A tryptophan on a β-strand of the target, a prohead protease, lay among other aromatic side chains, bordered by charged residues and loops. A 72-residue minibinder was modelled against this surface, meeting it mainly through the first two of its three helices. All structures and changes in binding were computed, not measured experimentally.

The target sequence was: MNIKQIVNDTLSNDEQLTNLIGQNKIWFIKAPATENPFITFFIYDEYGKLYTDDIEEKTEYKVQVDIWSETDYTEIEERVVEVMENNNFTRASAQDFYEDDSNIYHKVLRYNYIKERGR

The starting binder sequence was: QERVLERLGEDLEDIVEMAKENPGKLNNYAPQAKEIGRVVIEEANRVDDPEVQEAMKELVEELLEQLEELKQ

Backbone model:
């Protein structure tokens, strides 16, 4: 299973999260025109973590999860953090933004994930 | 690194095109594009190649300018 599928399944299979935001609200990179709240995610870096005889045995991915909401997203953030950490994602950073032109809150959550070769 | 950067640039182009196709939903697409653009610049700065850095900066500036024109 590739990293895109791993992240998508991690977030989309969690019933507590989908109860908070609704169905079809988690998108790889590009969310279609949809009502908030919604979540996008993407991979912004990828590199070999461990090599044996020039063979890449482990790959580390840097994943960004964006929460978009016009209202308080505290419960959504808390659930995303718990789900990601329970599924072998390690938190790298978190930042809050408000998008003045669009009047939407924007939470950036960044995670690291190590994937083993052949998995 | 350059492969991920190239993909993010293409994704930014796609988001801008989605906004052009649905300008009534610009408030959904513009923030997404701005964030991808910010990340493209961040990742371009990690490539030790000034030509790549400048090319990606110019790409992001052009695409975000197109979004600004839609607001008018």
């Amino acid at each position: 299973m590739n990293i895109k599928q791993i992240v998508n399944d991690t977030l989309s299979n969690d019933e507590q999260l989908t109860n908070l935001i609704g169905q079809n609200k988690i998108w790889f990179i590009k969310a279609p025109a949809t009502e908030n709240p919604f979540i996008t995610f993407f991979i912004y870096d990828e590199y070999g973590k461990l090599y044996t005889d020039d063979i890449e045995e482990k790959t580390e991915y840097k994943v960004q999860v964006d929460i978009w909401s016009e209202t308080d997203y505290t419960e959504i953030e808390e659930r995303v953090v718990e789900v990601m950490e329970n599924n072998n994602f390690t938190r790298a950073s978190a930042q809050d933004f408000y998008e003045d032109d669009s009047n939407i809150y924007h939470k950036v959550l960044r995670y690291n994930y190590i994937k083993e070769r052949g998995r | 690194q350059e492969r991920v950067l190239e993909r993010l640039g293409e994704d930014l182009e796609d988001i801008v095109e989605m906004a052009k196709e649905n300008p009534g939903k610009l408030n959904n697409y513009a923030p997404q594009a701005k964030e991808i653009g910010r990340v493209v610049i961040e990742e371009a700065n990690r490539v030790d190649d000034p030509e790549v850095q400048e090319a990606m900066k110019e790409l992001v500036e052009e695409l975000l300018e197109q979004l600004e024109e839609l607001k008018q």

The first mutant of the binder, p.Met18Trp with p.Glu42Asp, was predicted to be strongly deleterious. Met18 in helix 1 had rested against target Lys30, and Glu42 in helix 2 had formed a salt bridge with target Arg110. The mutant could not be placed reliably, so its contacts were unknown.

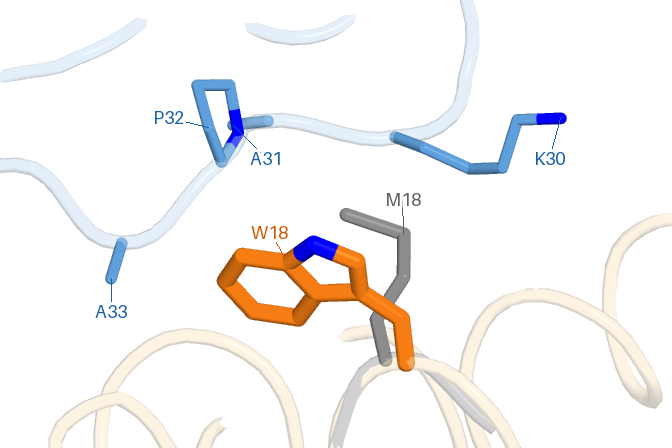
Substitution p.Met18Trp, overlaid on the earlier pose, with the old side chain gray, the new orange and target Lys30 to Ala33 blue. Only one of the repeated predictions is pictured each time, with dashes for its possible hydrogen bonds; only those that persist from model to model count as bonds in the text.

Combining p.Leu8Ile in helix 1 with p.Arg38Trp in helix 2 was predicted to be deleterious. Leu8 had packed against target Phe42 and Tyr44, whereas the β-branched isoleucine only grazed target Ile43. Trp38 removed a positive charge near target Arg110 but found no lasting contact.

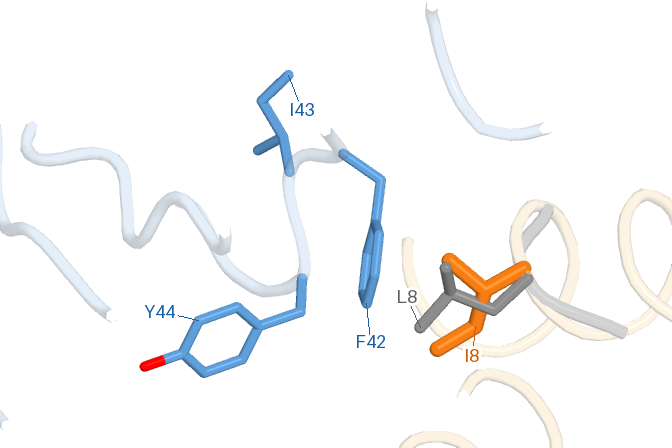
Substitution p.Leu8Ile beside target Phe42, Ile43 and Tyr44.

The prediction for p.Asn27Phe with p.Tyr29Ala, early in helix 2, was also deleterious. The backbone hydrogen bond from Asn27 to target Ser102 disappeared, and alanine replaced neither the tyrosine's packing on target Pro32 and Ala33 nor its hydrogen bond to the latter's backbone.

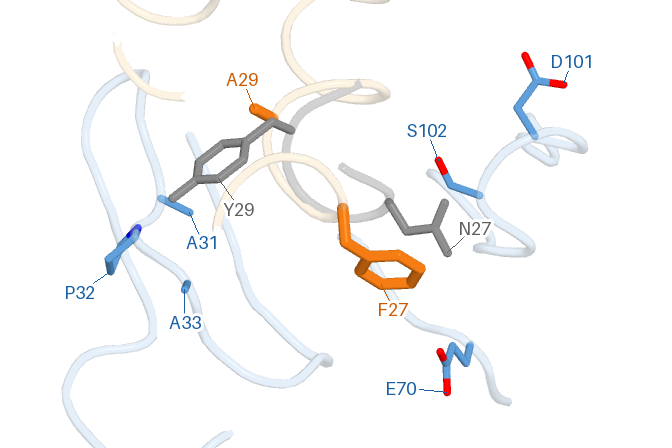
Substitutions p.Asn27Phe and p.Tyr29Ala near target Pro32, Ala33 and Ser102.

Together, p.Arg7Leu and p.Val39Ser were predicted to be strongly deleterious. Arg7 in helix 1 had hydrogen-bonded to the backbone of target Ile43, and Val39 in helix 2 had covered target Phe42 and Tyr44. No dependable pose emerged, although a small, polar serine would plausibly suit those rings poorly.

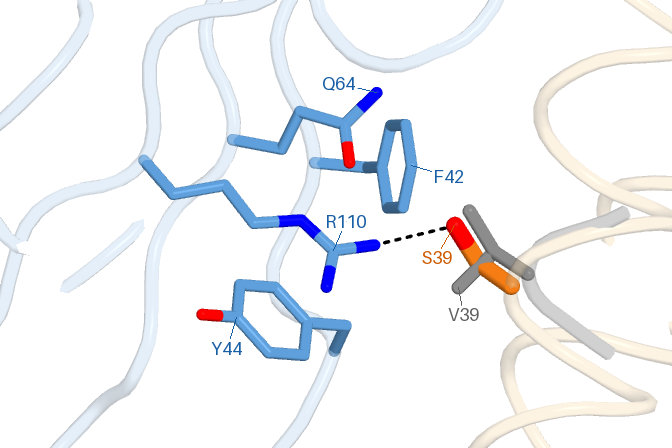
Substitution p.Val39Ser beside target Phe42 and Tyr44.

The mutant carrying p.Met18Phe and p.Glu42Ile was predicted to be deleterious. Phe18 still lay against target Lys30, but uncharged Ile42 could not pair with target Arg110. Binder Asp11 and Asp14 also lost their salt bridges to target Lys30, suggesting a cost in charge pairing.

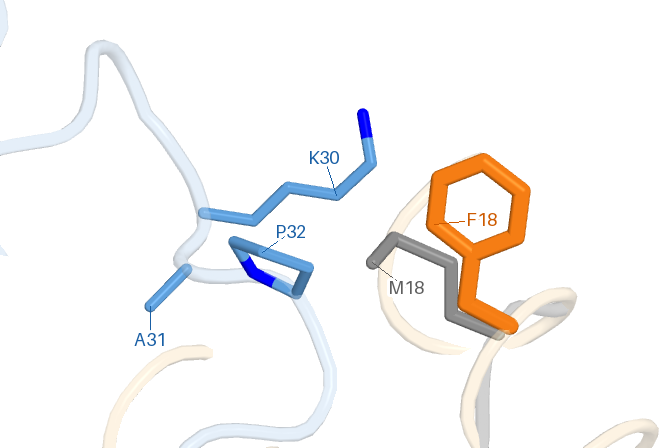
Substitution p.Met18Phe near target Lys30, Ala31 and Pro32.

For p.Arg7Met with p.Gln32Trp, the predicted effect was strongly deleterious. Gln32 in helix 2 had hydrogen-bonded to the backbone of target Ala31 while fitting against target Phe38 and Trp68, the site's tryptophan. An indole may have been too bulky there, but the mutant's placement was too uncertain to tell.

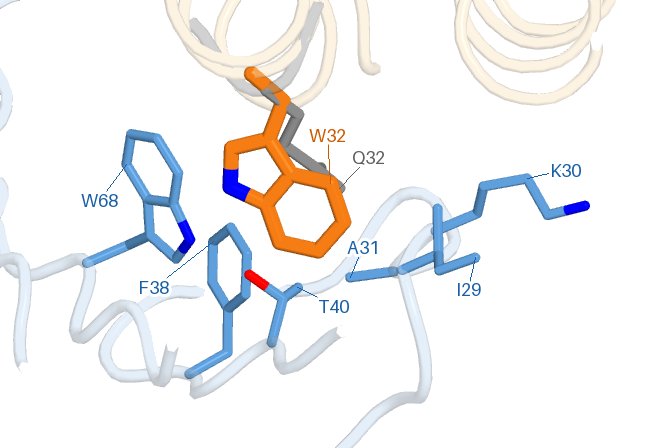
Substitution p.Gln32Trp, overlaid on the earlier pose, among target Ala31, Phe38 and Trp68.

Pairing p.Leu8Val with p.Glu43Tyr was predicted to be deleterious. In helix 2, Tyr43 replaced a negative charge near target Asp45 with a hydrogen bond to it, and packed against target Tyr44. The shorter Val8, however, no longer reached target Phe42, which may have outweighed those gains.

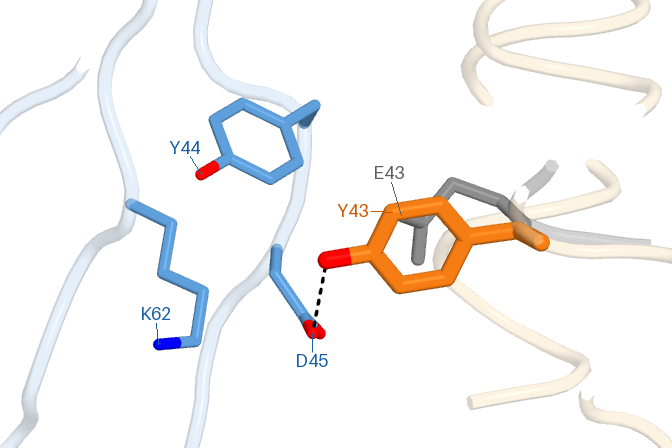
Substitution p.Glu43Tyr beside target Tyr44 and Asp45.

The combination of p.Asp11Glu and p.Glu43Met was predicted to be beneficial and became the best design so far. In helix 1, Glu11 preserved the aspartate's packing on target Ile29 and salt bridge with target Lys30. Met43 settled against target Tyr44 and Asp45, plausibly exchanging repulsion for packing. Both substitutions were carried forward.

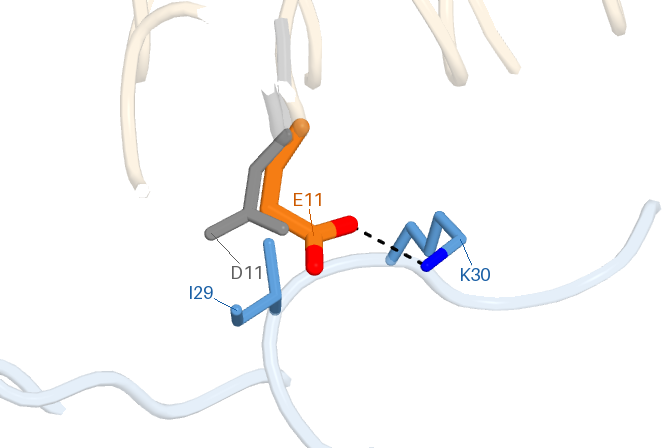
Substitution p.Asp11Glu beside target Ile29 and Lys30.

On this background, p.Asn27His with p.Met43Phe was predicted to be deleterious. His27 kept the backbone hydrogen bond to target Ser102 but not the packing. Phe43 retained only target Tyr44, which binder Val39 ceased to touch, so a rigid ring may have fitted less well than flexible methionine.

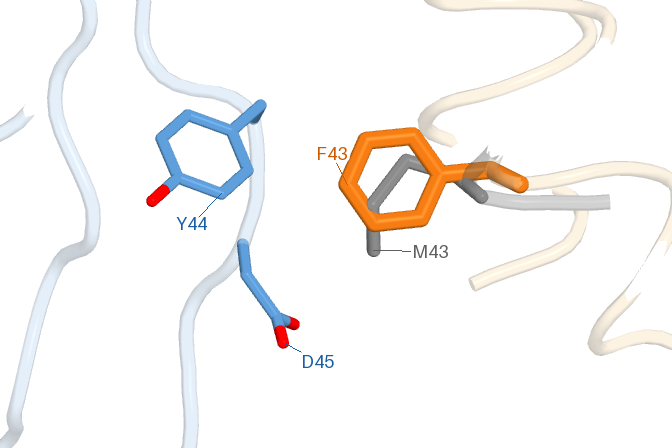
Substitution p.Met43Phe beside target Tyr44 and Asp45.

Introducing p.Glu11Pro and p.Val39Phe was predicted to be strongly deleterious. Proline gave up the salt bridge to target Lys30 and may have distorted helix 1. The larger Phe39 additionally reached target Gln64, but binder Leu8 lost contact with target Phe42 and Tyr44.

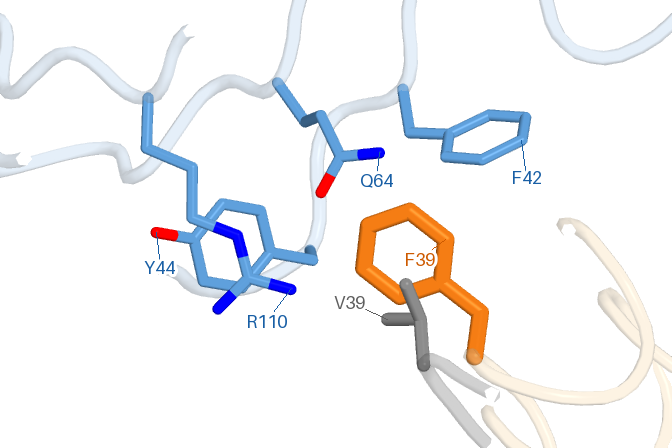
Substitution p.Val39Phe among target Phe42, Tyr44 and Gln64.

The pair p.Leu8Phe and p.Pro31Thr was likewise predicted to be strongly deleterious. Phe8 held target Phe42 but lost target Tyr44. Pro31 in helix 2 had nestled among target Trp68, Glu99, Ser102 and Ile104; threonine packed against only the first two, and its hydrogen bond to the serine apparently did not compensate.

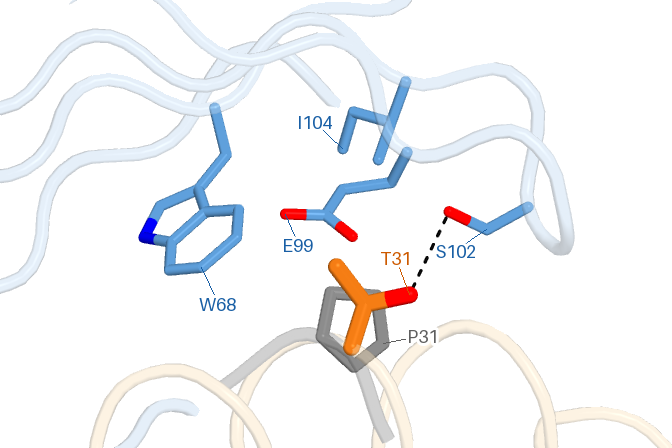
Substitution p.Pro31Thr among target Trp68, Glu99, Ser102 and Ile104.

With p.Tyr29Trp and p.Gln32Leu, the prediction was deleterious. Trp29 still touched target Ala33, and Leu32 met target Thr40 and Trp68, but the hydrogen bonds to the target backbone at Ala33 and Ala31 were gone. That loop seemed to need polar partners as well as cover.

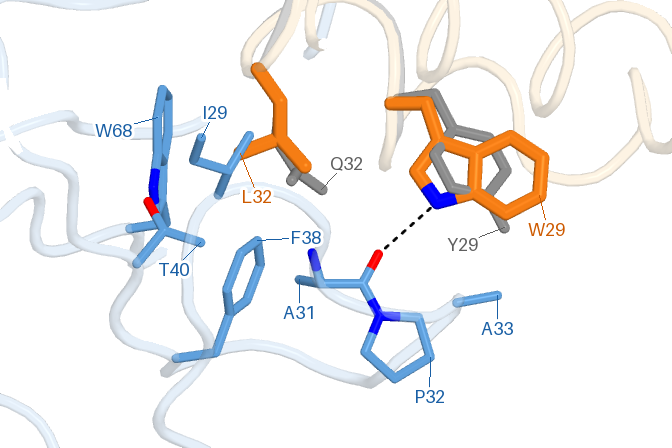
Substitutions p.Tyr29Trp and p.Gln32Leu near target Ala31, Ala33, Thr40 and Trp68.

A mutant bearing p.Gln1Asn and p.Pro31Ser was predicted to be deleterious. At the amino terminus, Asn1 hydrogen-bonded to target Asp45 and Glu46, which glutamine had merely brushed. Ser31, like threonine, bonded to target Ser102 but lost target Ile104, again suggesting that the proline ring fitted better than a hydroxyl group.

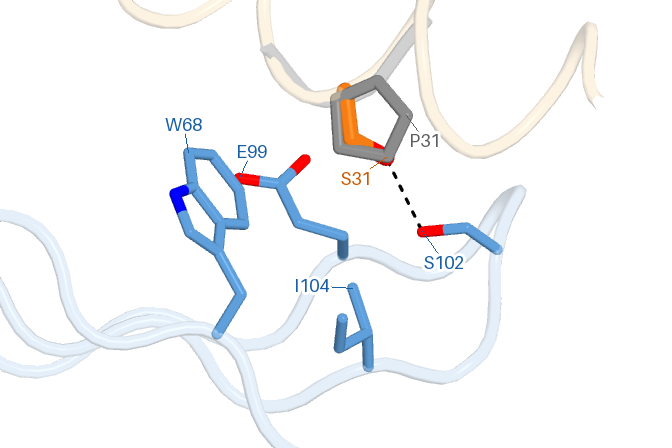
Substitution p.Pro31Ser among target Trp68, Glu99, Ser102 and Ile104.

Jointly, p.Glu11Asp and p.Lys71Glu were predicted to be strongly deleterious. The charge reversal in helix 3 abolished a salt bridge with target Asp101. Asp11 paired with target Lys4 instead of Lys30, and binder Asn27 left target Ser102, implying that the binder had shifted.

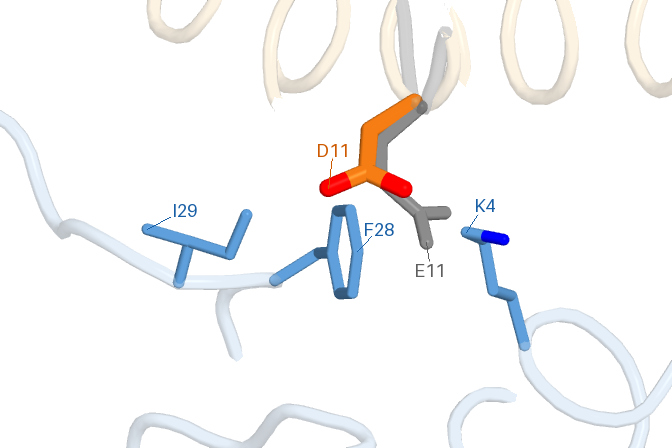
Substitution p.Glu11Asp near target Lys4, Phe28 and Ile29, with the old binder overlaid on the new pose.

When p.Glu11Asp was instead paired with p.Arg3Met, the result was predicted to be neutral and was not retained. Met3 in helix 1 gave up a salt bridge with target Glu46, while Asp11 maintained the contacts with target Ile29 and Lys30. Either acid thus seemed acceptable, making p.Lys71Glu the likelier source of the preceding loss.

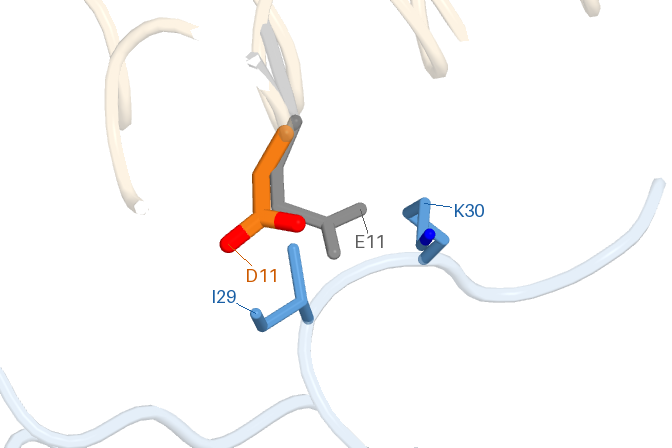
Substitution p.Glu11Asp beside target Ile29 and Lys30.

Combining p.Val4Ile with p.Asn28His was predicted to be beneficial. In helix 1, the larger Ile4 added target Ile43 and Asp45 to valine's contacts with target Tyr44 and Glu46. In helix 2, His28 exchanged a hydrogen bond to the target backbone at Thr34 for bonds at Ala31 and Pro32, and extended its packing from target Ala33 to Pro32 and Phe38. Either closer fit could have helped, and both substitutions entered the best design so far.

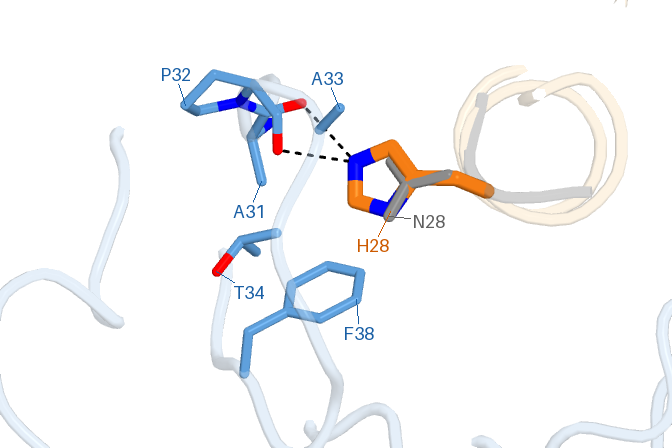
Substitution p.Asn28His beside target Ala31 to Thr34 and Phe38.

The addition of p.Glu2Asp and p.Arg7Met in helix 1 was predicted to be beneficial, and both were kept. Neither acid at position 2 engaged the target steadily. Arg7 had by now no stable partner, whereas Met7 lay against target Phe28 and Ile29, probably extending the hydrophobic interface. Its earlier showing may therefore have reflected the accompanying p.Gln32Trp.

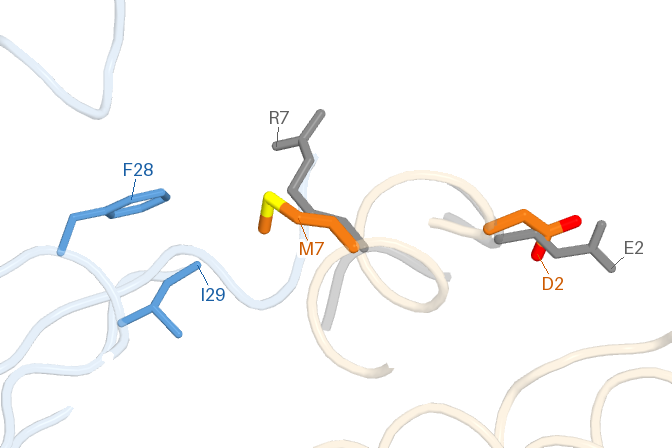
Substitutions p.Glu2Asp and p.Arg7Met with target Phe28 and Ile29.

For p.Glu11Met with p.Lys34Gln, the prediction was strongly deleterious. Met11 touched target Ile29 and Lys30 but could not form the salt bridge, and Gln34 in helix 2 scarcely reached target Glu99, the lysine's former partner. A regained bridge from binder Asp14 to target Lys30 apparently did not offset these lost ion pairs.

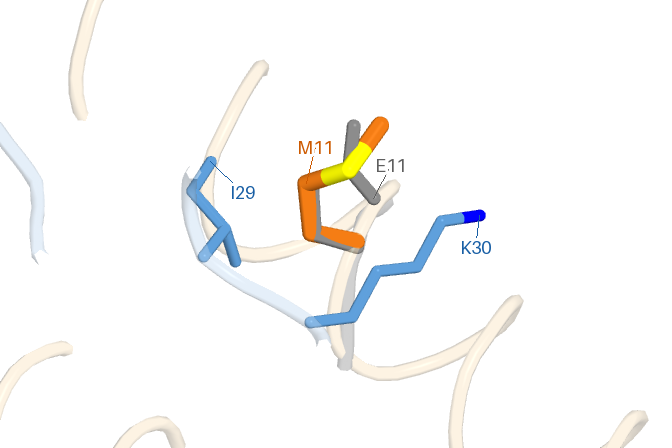
Substitution p.Glu11Met beside target Ile29 and Lys30.

The best design overall carried p.Glu2Asp, p.Val4Ile, p.Arg7Met, p.Asp11Glu, p.Asn28His and p.Glu43Met. Its interface was modelled with confidence, and it was predicted to bind far better than the starting design.

Its sequence was: QDRILEMLGEELEDIVEMAKENPGKLNHYAPQAKEIGRVVIEMANRVDDPEVQEAMKELVEELLEQLEELKQ

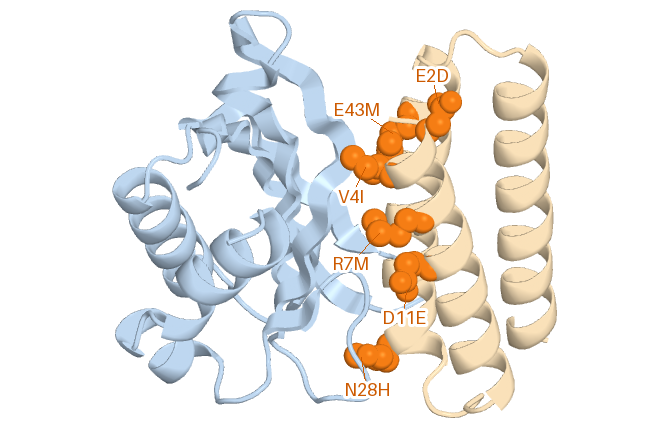
The final complex, with the target pale blue, the binder pale orange and the substituted side chains as orange spheres.

The predictions favored hydrophobic side chains of moderate size over target Phe28, Ile29, Phe42 and Tyr44, supplied by binder Ile4, Met7, Leu8, Val39 and Met43. The target backbone from Ala31 to Ala33 was best served by residues able to hydrogen-bond, namely binder His28, Tyr29 and Gln32, with binder Pro31 seated against target Trp68. Complementary charges completed the interface: acids at binder positions 11 and 42 for target Lys30 and Arg110, and lysines at binder positions 34 and 71 for target Glu99 and Asp101. Because substitutions came in pairs, these individual roles remained inferences. Within that limit, the predictions argued against removing those charges, replacing binder Leu8 or Pro31, trading the loop's hydrogen bonds for nonpolar contact, or placing large aromatic rings at binder positions 32 and 39.